User: My target is a DUF4625 domain-containing protein from Bacteroidota, possibly just one domain of it, and my binder is a nanobody.

Target sequence: MKSINKPILFVLSFMFILSSCQENAEPNLPSPTIDNLEIGLNNDEIGVIGEDFHLNADILAGELIEQVQIQINPIDEESYDAYWAFELTWEEYKGVRNTNVHKHFDIPEDAVEGVYDFLIIVTDQNGTITEEKRSITIYKEENLPTAP

Starting nanobody: QVQLQESGGGLVQPGGSLRLSCAASGFKFIYRAMSWVRQAPGEGREWVSYISVSGTTKYYADSVKGRFTIARDNVKNTLYLLMDSLKSDDTAVYYCARGRNNSIGGRSVEDVDVWGQGTQVTVSS

Structure prediction before any mutation:
């Protein structure tokens, strides 16, 4: 084995060592779960500039919640009149194992119309992170589509 | 073409500081969350830091927390990594990385869709 000039020790010796290291591999830490996600009033995935927006999610931590965050991010394929992105972080759930996150907030007055990625992100005190991604559409009130 | 080009690496003594830069082109940098990833000799790639689209959310690997600062300049389309209190264990090739999504899932190499060429950081007496 040591007669081989390449770092091939890797090939054969590593396979045996990797088998032993498999027993000593870091454990898979449990990640949070996010269930019953509702986004927008009546779960419609619509935001209206300057008006109320709804979020509901049931969260079970892997160990204990560190924080809950949402992000509203532009997407590459969309064209916007101006740059806009938004984040809210809630630390009030820190140290809780199981909770319902029920939030209302206004879509900021400086928001820009268009289609966005909506992320909900749960960070666990064990270092794991779980996220869910949805699509939302932001409108000015006067531009809301009429029902078919 | 989509490109990420790192610079600012070099040889530094333990306890020293470096500022890495990553010039982004060919995509809407301000729409994308960004990460730094490093690879020490003989090791796999290790995620180092993440910054959100808005720049308000920053995450760090435990090994660098308190010593490294990620930042972005959306006017210059440039990502930064300020490295202070450098240790020999920080010796690695440092990569600027863009994840497939804006999620923090870019902590895995499978979630990175654009890599820079890398810049060598060597911390040695």
């Amino acid at each position: 084995m040591k007669s081989i000039n390449k770092p091939i020790l890797f090939v054969l010796s590593f396979m045996f060592i990797l088998s032993s290291c498999q027993e000593n591999a870091e454990p898979n830490l449990p990640s949070p779960t996010i269930d019953n996600l509702e986004i927008g009033l009546n779960n419609d995935e619509i935001g209206v500039i300057g008006e109320d927006f709804h979020l509901n999610a049931d969260i079970l931590a892997g160990e204990l919640i560190e924080q809950v965050q949402i992000q509203i991010n532009p997407i590459d394929e969309e064209s916007y009149d101006a740059y806009w992105a938004f984040e809210l972080t809630w630390e009030e759930y820190k140290g809780v194992r199981n909770t319902n996150v029920h939030k209302h907030f206004d879509i900021p007055e400086d928001a820009v119309e268009g289609v966005y990625d909506f992320l909900i992100i749960v960070t666990d005190q064990n270092g794991t992170i779980t996220e869910e991604k949805r699509s939302i559409t932001i409108y000015k009130e006067e531009n809301l589509p009429t029902a078919p | 073409q989509v490109q990420l080009q790192e610079s600012g690496g070099g040889l530094v003594q333990p306890g020293g500081s470096l500022r890495l830069s990553c010039a982004a082109s060919g995509f809407k940098f301000i729409y994308r969350a960004m990460s730094w990833v490093r690879q020490a000799p003989g090791e796999g790639r290790e995620w180092v830091s993440y910054i959100s689209v808005s720049g308000t959310t920053k995450y760090y690997a435990d090994s660098v927390k308190g010593r490294f600062t990620i930042a972005r300049d959306n006017v210059k389309n440039t990502l930064y990594l300020l490295m202070d209190s450098l240790k020999s264990d920080d010796t690695a090739v440092y990569y600027c990385a863009r994840g497939r999504n804006n999620s923090i899932g870019g902590r895995s190499v499978e979630d990175v869709d654009v890599w820079g060429q890398g810049t060598q950081v060597t911390v040695s007496s």

What is the site like?

Expert: It spans several strands and their adjoining loops. The nanobody's CDR1 meets the target loop from P74 to Y83, CDR2 gathers around target E87, and CDR3 reaches target I121, I129 and E131. Numbering is sequential along each chain, not by an antibody scheme. Every structure and binding effect here is computed rather than measured.

User: Is there any binding benefit from T56L with Y59Q?

Expert: Yes, a predicted benefit, and this design becomes the parent sequence. Both CDR2 mutations give up hydrogen bonds, T56 to target E87 and Y59 to target Q67 and T123. The replacements only graze the target, so those bonds seem dispensable, though the contacts don't explain the gain.

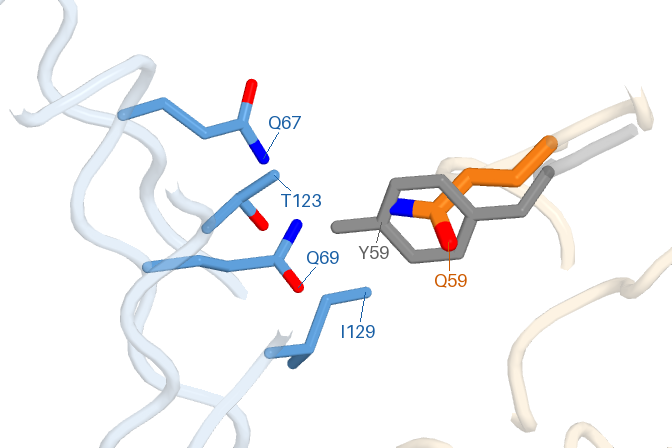
Y59Q near target Q67, T123 and I129, with the old side chain gray, the new one orange and target residues blue. These views use one predicted model apiece and draw its polar contacts as dashes; only those that persist from model to model count as bonds in the text.

User: Do R32H and V53T improve affinity?

Expert: No, predicted affinity drops sharply. In CDR1, histidine trades a salt bridge with target D76 for a hydrogen bond and packing. In CDR2, V53 rests against target N73 and P74 and makes a backbone hydrogen bond to Y83, whereas the similarly sized but polar threonine makes only glancing contacts. Either loss could be responsible.

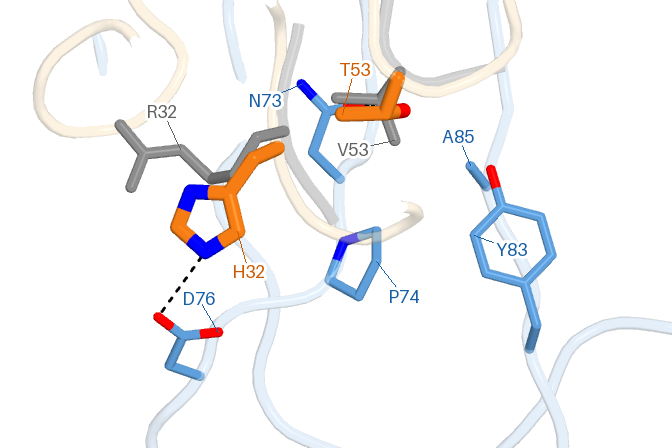
V53T and R32H with target N73, P74, D76 and Y83.

User: After N101D and V112F, does the nanobody bind more or less avidly?

Expert: More avidly, the predictions suggest, and both CDR3 mutations join the parent sequence. N101 brushes target E131 and K133, while D101 brushes only K133. Position 112 has no stable target contact before or after. Aspartate may suit the lysine's positive charge, but neither mutation is tested alone.

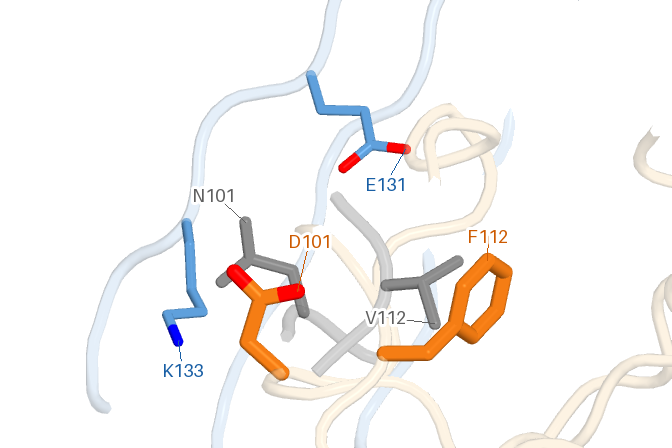
N101D and V112F with target E131 and K133.

User: Any benefit from S52K with S54W?

Expert: None. The pair is a major predicted liability. Both CDR2 serines hydrogen-bond to target E87, and S54 also packs against it. The variant has no reliable placement on the target, perhaps because lysine and tryptophan are too large for the space around that carboxylate.

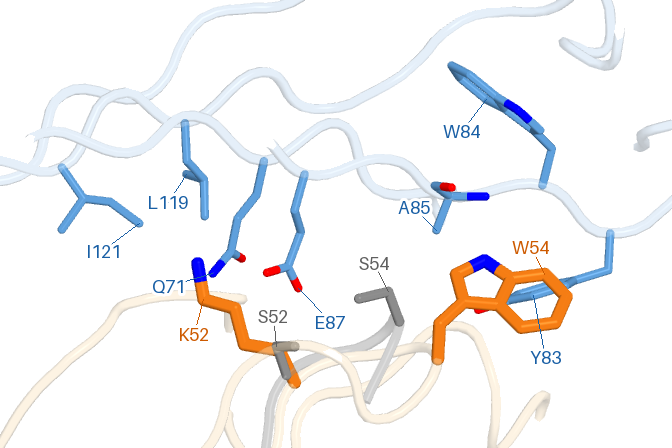
S54W and S52K laid onto the parent's pose, near target Q71, A85 and E87.

User: Tell me whether I30G with Y31F improves affinity.

Expert: No, computed affinity is about steady, and the parent sequence stays. In CDR1, F31 lies against target P74, I75, Y80 and Y83 just as tyrosine does, suggesting that the ring matters more than its hydroxyl. G30 lacks isoleucine's packing against target Y83 but makes a backbone hydrogen bond to it. Binder K28 also gains a hydrogen bond to the backbone of target D76.

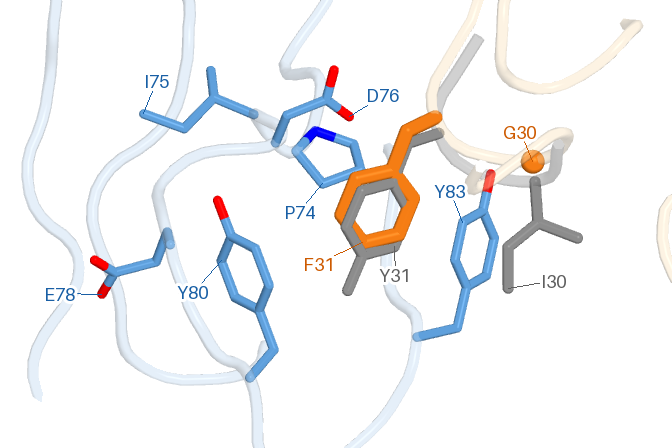
Y31F and I30G with target P74, I75, Y80 and Y83.

User: With K28Y and T57R, is binding more or less avid?

Expert: Far less avid, as modelled. K28 in CDR1 only skims target D76 and E78, but T57 in CDR2 hydrogen-bonds to both Q69 and E87 of the target. The variant's pose is uncertain, though a long arginine plausibly cannot reproduce threonine's short bridge.

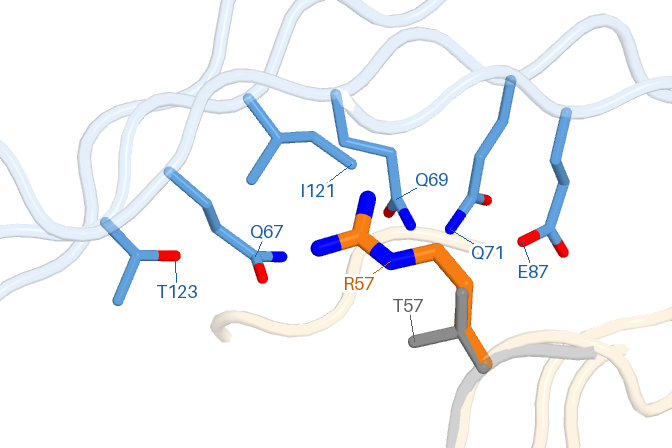
T57R laid onto the parent's pose, near target Q69, Q71 and E87.

User: Does binding gain anything from Y50H and T57A?

Expert: Nothing. They carry a heavy predicted cost, and no dependable pose emerges. In the parent's CDR2, Y50 lightly touches target Q71. Alanine lacks the hydroxyl that T57 offers target Q69 and E87, a likely cause, although the histidine may contribute.

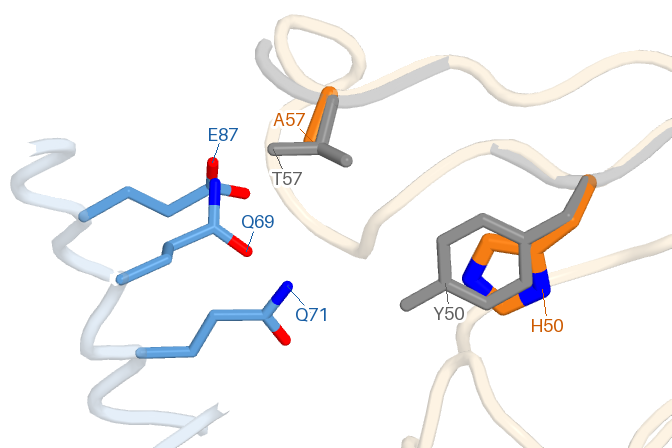
T57A and Y50H laid onto the parent's pose, near target Q69, Q71 and E87.

User: Is affinity better with K28R and G105K?

Expert: No, predicted affinity holds roughly level, so neither is kept. R28 turns faint CDR1 contacts into hydrogen bonds with the target backbone at D76 and E78. In CDR3, K105 packs against target I129 but loses glycine's backbone hydrogen bond to E131. The gains and loss may cancel.

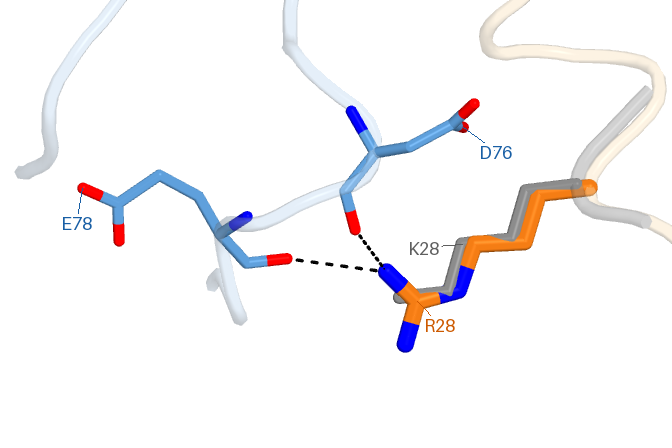
K28R with target D76 and E78.

User: Do S52K and T57N make binding more or less avid?

Expert: Much less avid, by prediction, with no trustworthy pose. This design removes two CDR2 hydroxyls that bond to target E87, one also reaching Q69. Asparagine can hydrogen-bond, but perhaps not with threonine's geometry, and the lysine alone might account for the drop.

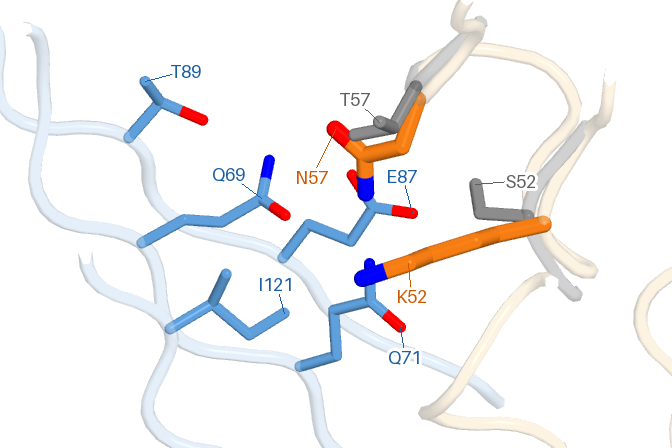
T57N and S52K laid onto the parent's pose, near target Q69, Q71 and E87.

User: Any binding benefit from I30Y plus I104N?

Expert: None. It is a large computed liability. Y30 still packs against target Y83, with a backbone hydrogen bond to it. In CDR3, N104 keeps contact with target I121 and the backbone bond to E131, but stops packing against E131. Placing a polar amide against hydrophobic I121 probably costs something. Elsewhere, binder Y31, Y50 and N102 gain contacts, while V53 and S54 lose their packing against target P74 and E87, respectively.

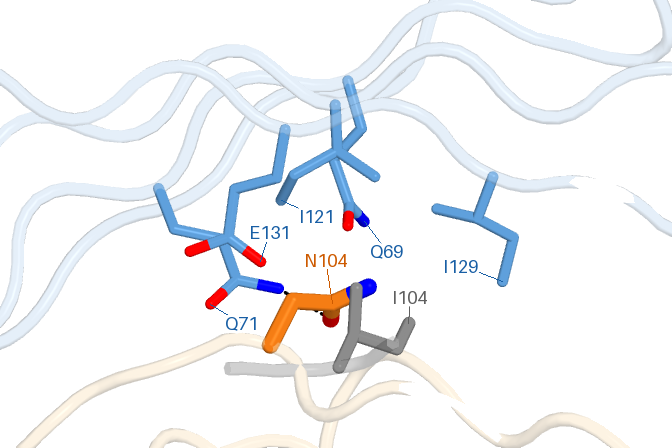
I104N with target I121, I129 and E131.

User: Do Y31M and V53Y raise affinity?

Expert: No, modelled affinity falls steeply, and the new contacts are uncertain. Methionine removes the CDR1 ring that sits among target P74, I75, Y80 and Y83. Tyrosine may also crowd the spot beside target N73 and P74 where the compact V53 fits.

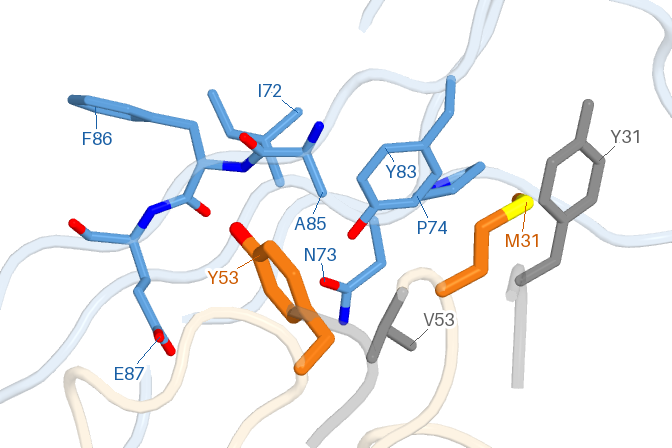
V53Y and Y31M with target N73, P74 and Y83.

User: After S52T and S54H, does it bind more or less avidly?

Expert: Far less avidly, the predictions indicate, and without a settled pose. Both serines that bond to target E87 are replaced. Threonine retains a hydroxyl, so the trouble may be its extra methyl at 52, the histidine ring at 54, or both.

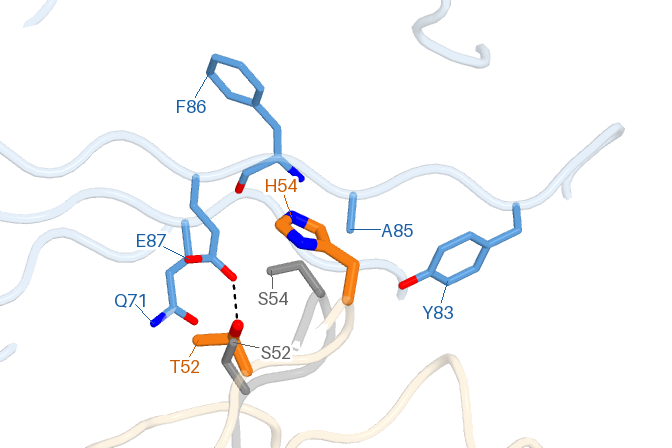
S54H and S52T with target A85, F86 and E87.

User: Is there a benefit from I30Q with V53E?

Expert: None. Predicted binding suffers badly, and the variant cannot be placed reliably. Binder I30 and V53 supply nonpolar packing against target Y83, N73 and P74, and both become polar. Glutamate may be especially unwelcome because it brings negative charge to an already acidic site.

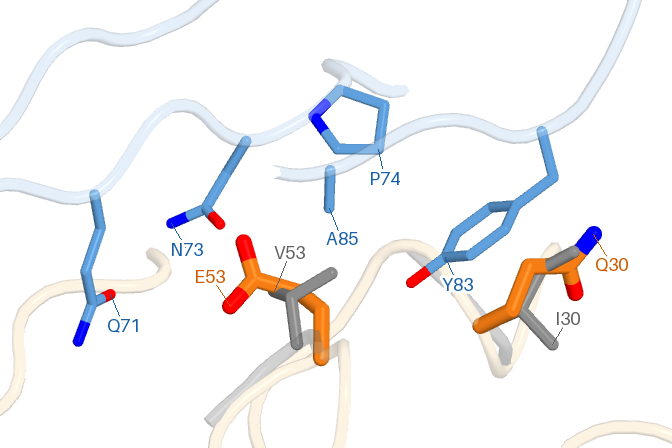
V53E and I30Q laid onto the parent's pose, near target N73, P74 and Y83.

User: Tell me whether Y31R and D101I improve affinity.

Expert: No, expected affinity drops greatly, with no clear pose. Arginine is probably a poor substitute for the Y31 ring among the target's proline, isoleucine and tyrosines. Isoleucine also removes the CDR3 negative charge near target K133, though that contact is slight in the parent.

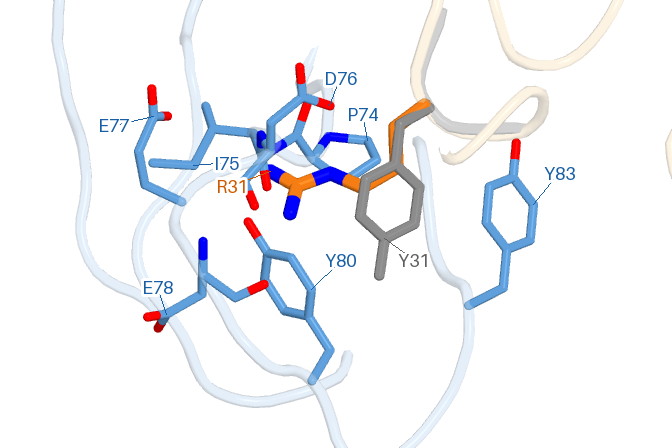
Y31R laid onto the parent's pose, near target P74, I75, Y80 and Y83.

User: Is binding more or less avid after S52P and V53E?

Expert: Much less avid, as computed, and the bound arrangement is unresolved. Proline cannot donate serine's hydrogen bond to target E87 and may distort CDR2. Glutamate again puts a charge where valine nestles against target N73 and P74.

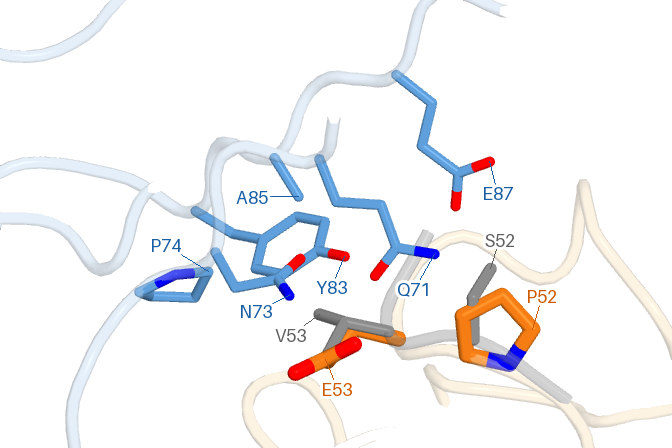
V53E and S52P laid onto the parent's pose, near target N73, P74 and E87.

User: Any gain from T57Q with N102L?

Expert: None. They are a severe predicted liability, leaving no credible pose. N102 in CDR3 only brushes target N73, P74 and L119. The likelier cause is T57Q, since glutamine may be too long to bridge target Q69 and E87, but the effects aren't separated.

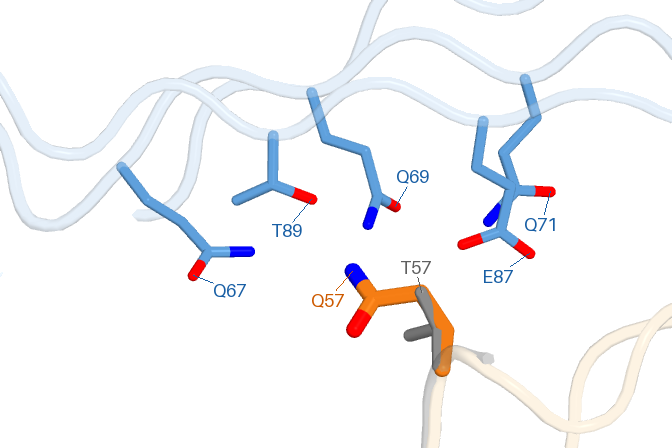
T57Q laid onto the parent's pose, near target Q69 and E87.

User: Do S54T and G99A improve affinity?

Expert: Yes, predicted affinity improves, and both enter the parent sequence. In CDR2, T54 keeps serine's hydrogen bond and packing with target E87 and adds packing against A85 and F86, plausibly through its extra methyl. Position 99 in CDR3 has no stable target contact either way, though alanine could help by stiffening the loop.

Elsewhere, binder Y50 gains a hydrogen bond to target Q71, and binder Y31 and I104 gain packing against target D76 and I129, respectively. Binder V53 loses its packing against target P74 and its backbone bond to Y83.

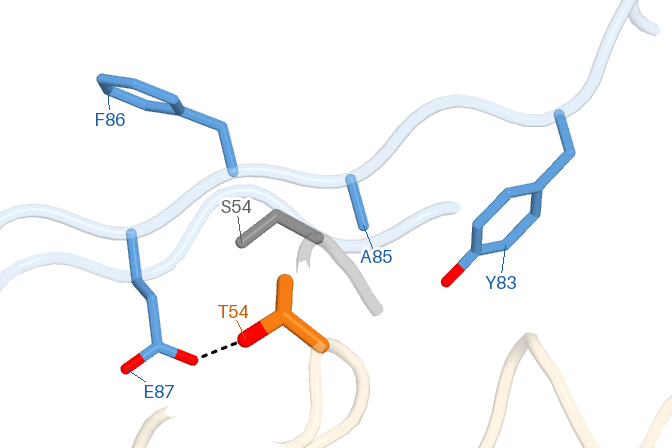
S54T with target A85, F86 and E87.

User: After S52Y and Q59I, does it bind more or less avidly?

Expert: Far less avidly, by prediction. Y52 packs against target Q71, N73 and E87 and hydrogen-bonds to N73 and the I72 backbone, but loses serine's bond to E87. CDR1 also loses contacts with target I75, D76 and Y83, suggesting that the bulky ring shifts the binder. I59 gives up only a faint touch on target I129.

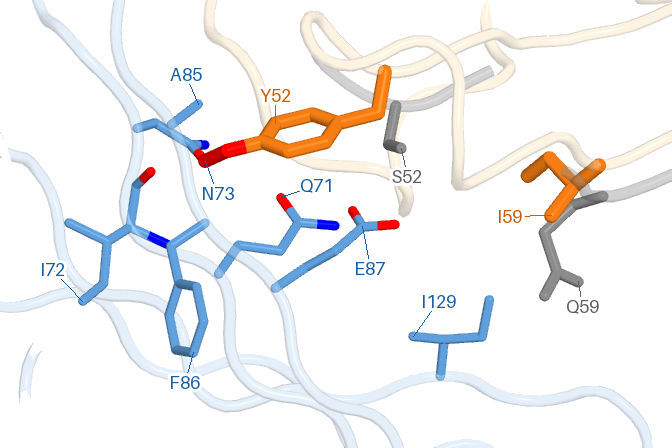
S52Y and Q59I with target Q71, I72, N73, E87 and I129.

User: Which design is best overall?

Expert: The one carrying T56L, Y59Q, N101D, V112F, S54T and G99A. It is predicted to bind far better than the start, with a confidently modelled interface.

Its sequence: QVQLQESGGGLVQPGGSLRLSCAASGFKFIYRAMSWVRQAPGEGREWVSYISVTGLTKQYADSVKGRFTIARDNVKNTLYLLMDSLKSDDTAVYYCARARDNSIGGRSVEDFDVWGQGTQVTVSS

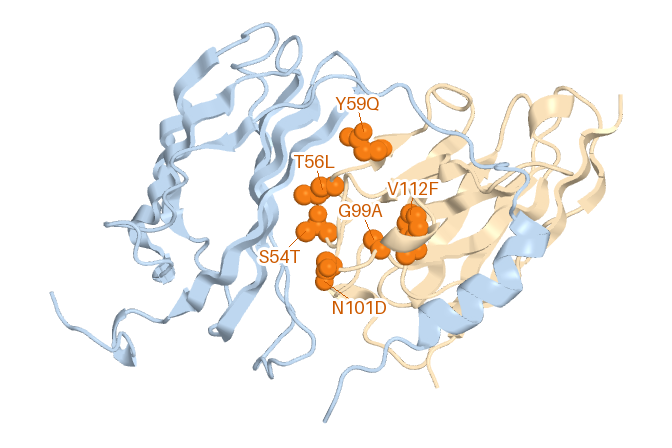
The whole final complex, with the target pale blue, the binder pale orange and side chains that differ from the start as orange spheres.

User: What does this target want from a binder?

Expert: The mutations come in pairs, so single-position preferences are inferences. The predictions favor small hydroxyl side chains in CDR2 around target E87: serine at 52, threonine at 54, and threonine at 57, which also bonds to target Q69. They favor an aromatic ring at binder 31 against the target's P74 to Y83 loop, compact valine at 53 beside target N73, and hydrophobic isoleucine at 104 against target I121 and I129.

Around that core, the best design hydrogen-bonds to target Q71 through Y50 and to target E131 through residues 103 to 105, while its D101 forms a salt bridge with target K133. Binder positions 28, 30, 56, 59 and 105 accept at least some change.

The predictions argue against enlarging 52, putting rings at 54, replacing T57, making 53 polar or bulky, making 104 polar, or removing the ring at 31. Added contacts are favored when they leave the hydroxyl cluster around target E87 and the nonpolar side chains flanking it in place.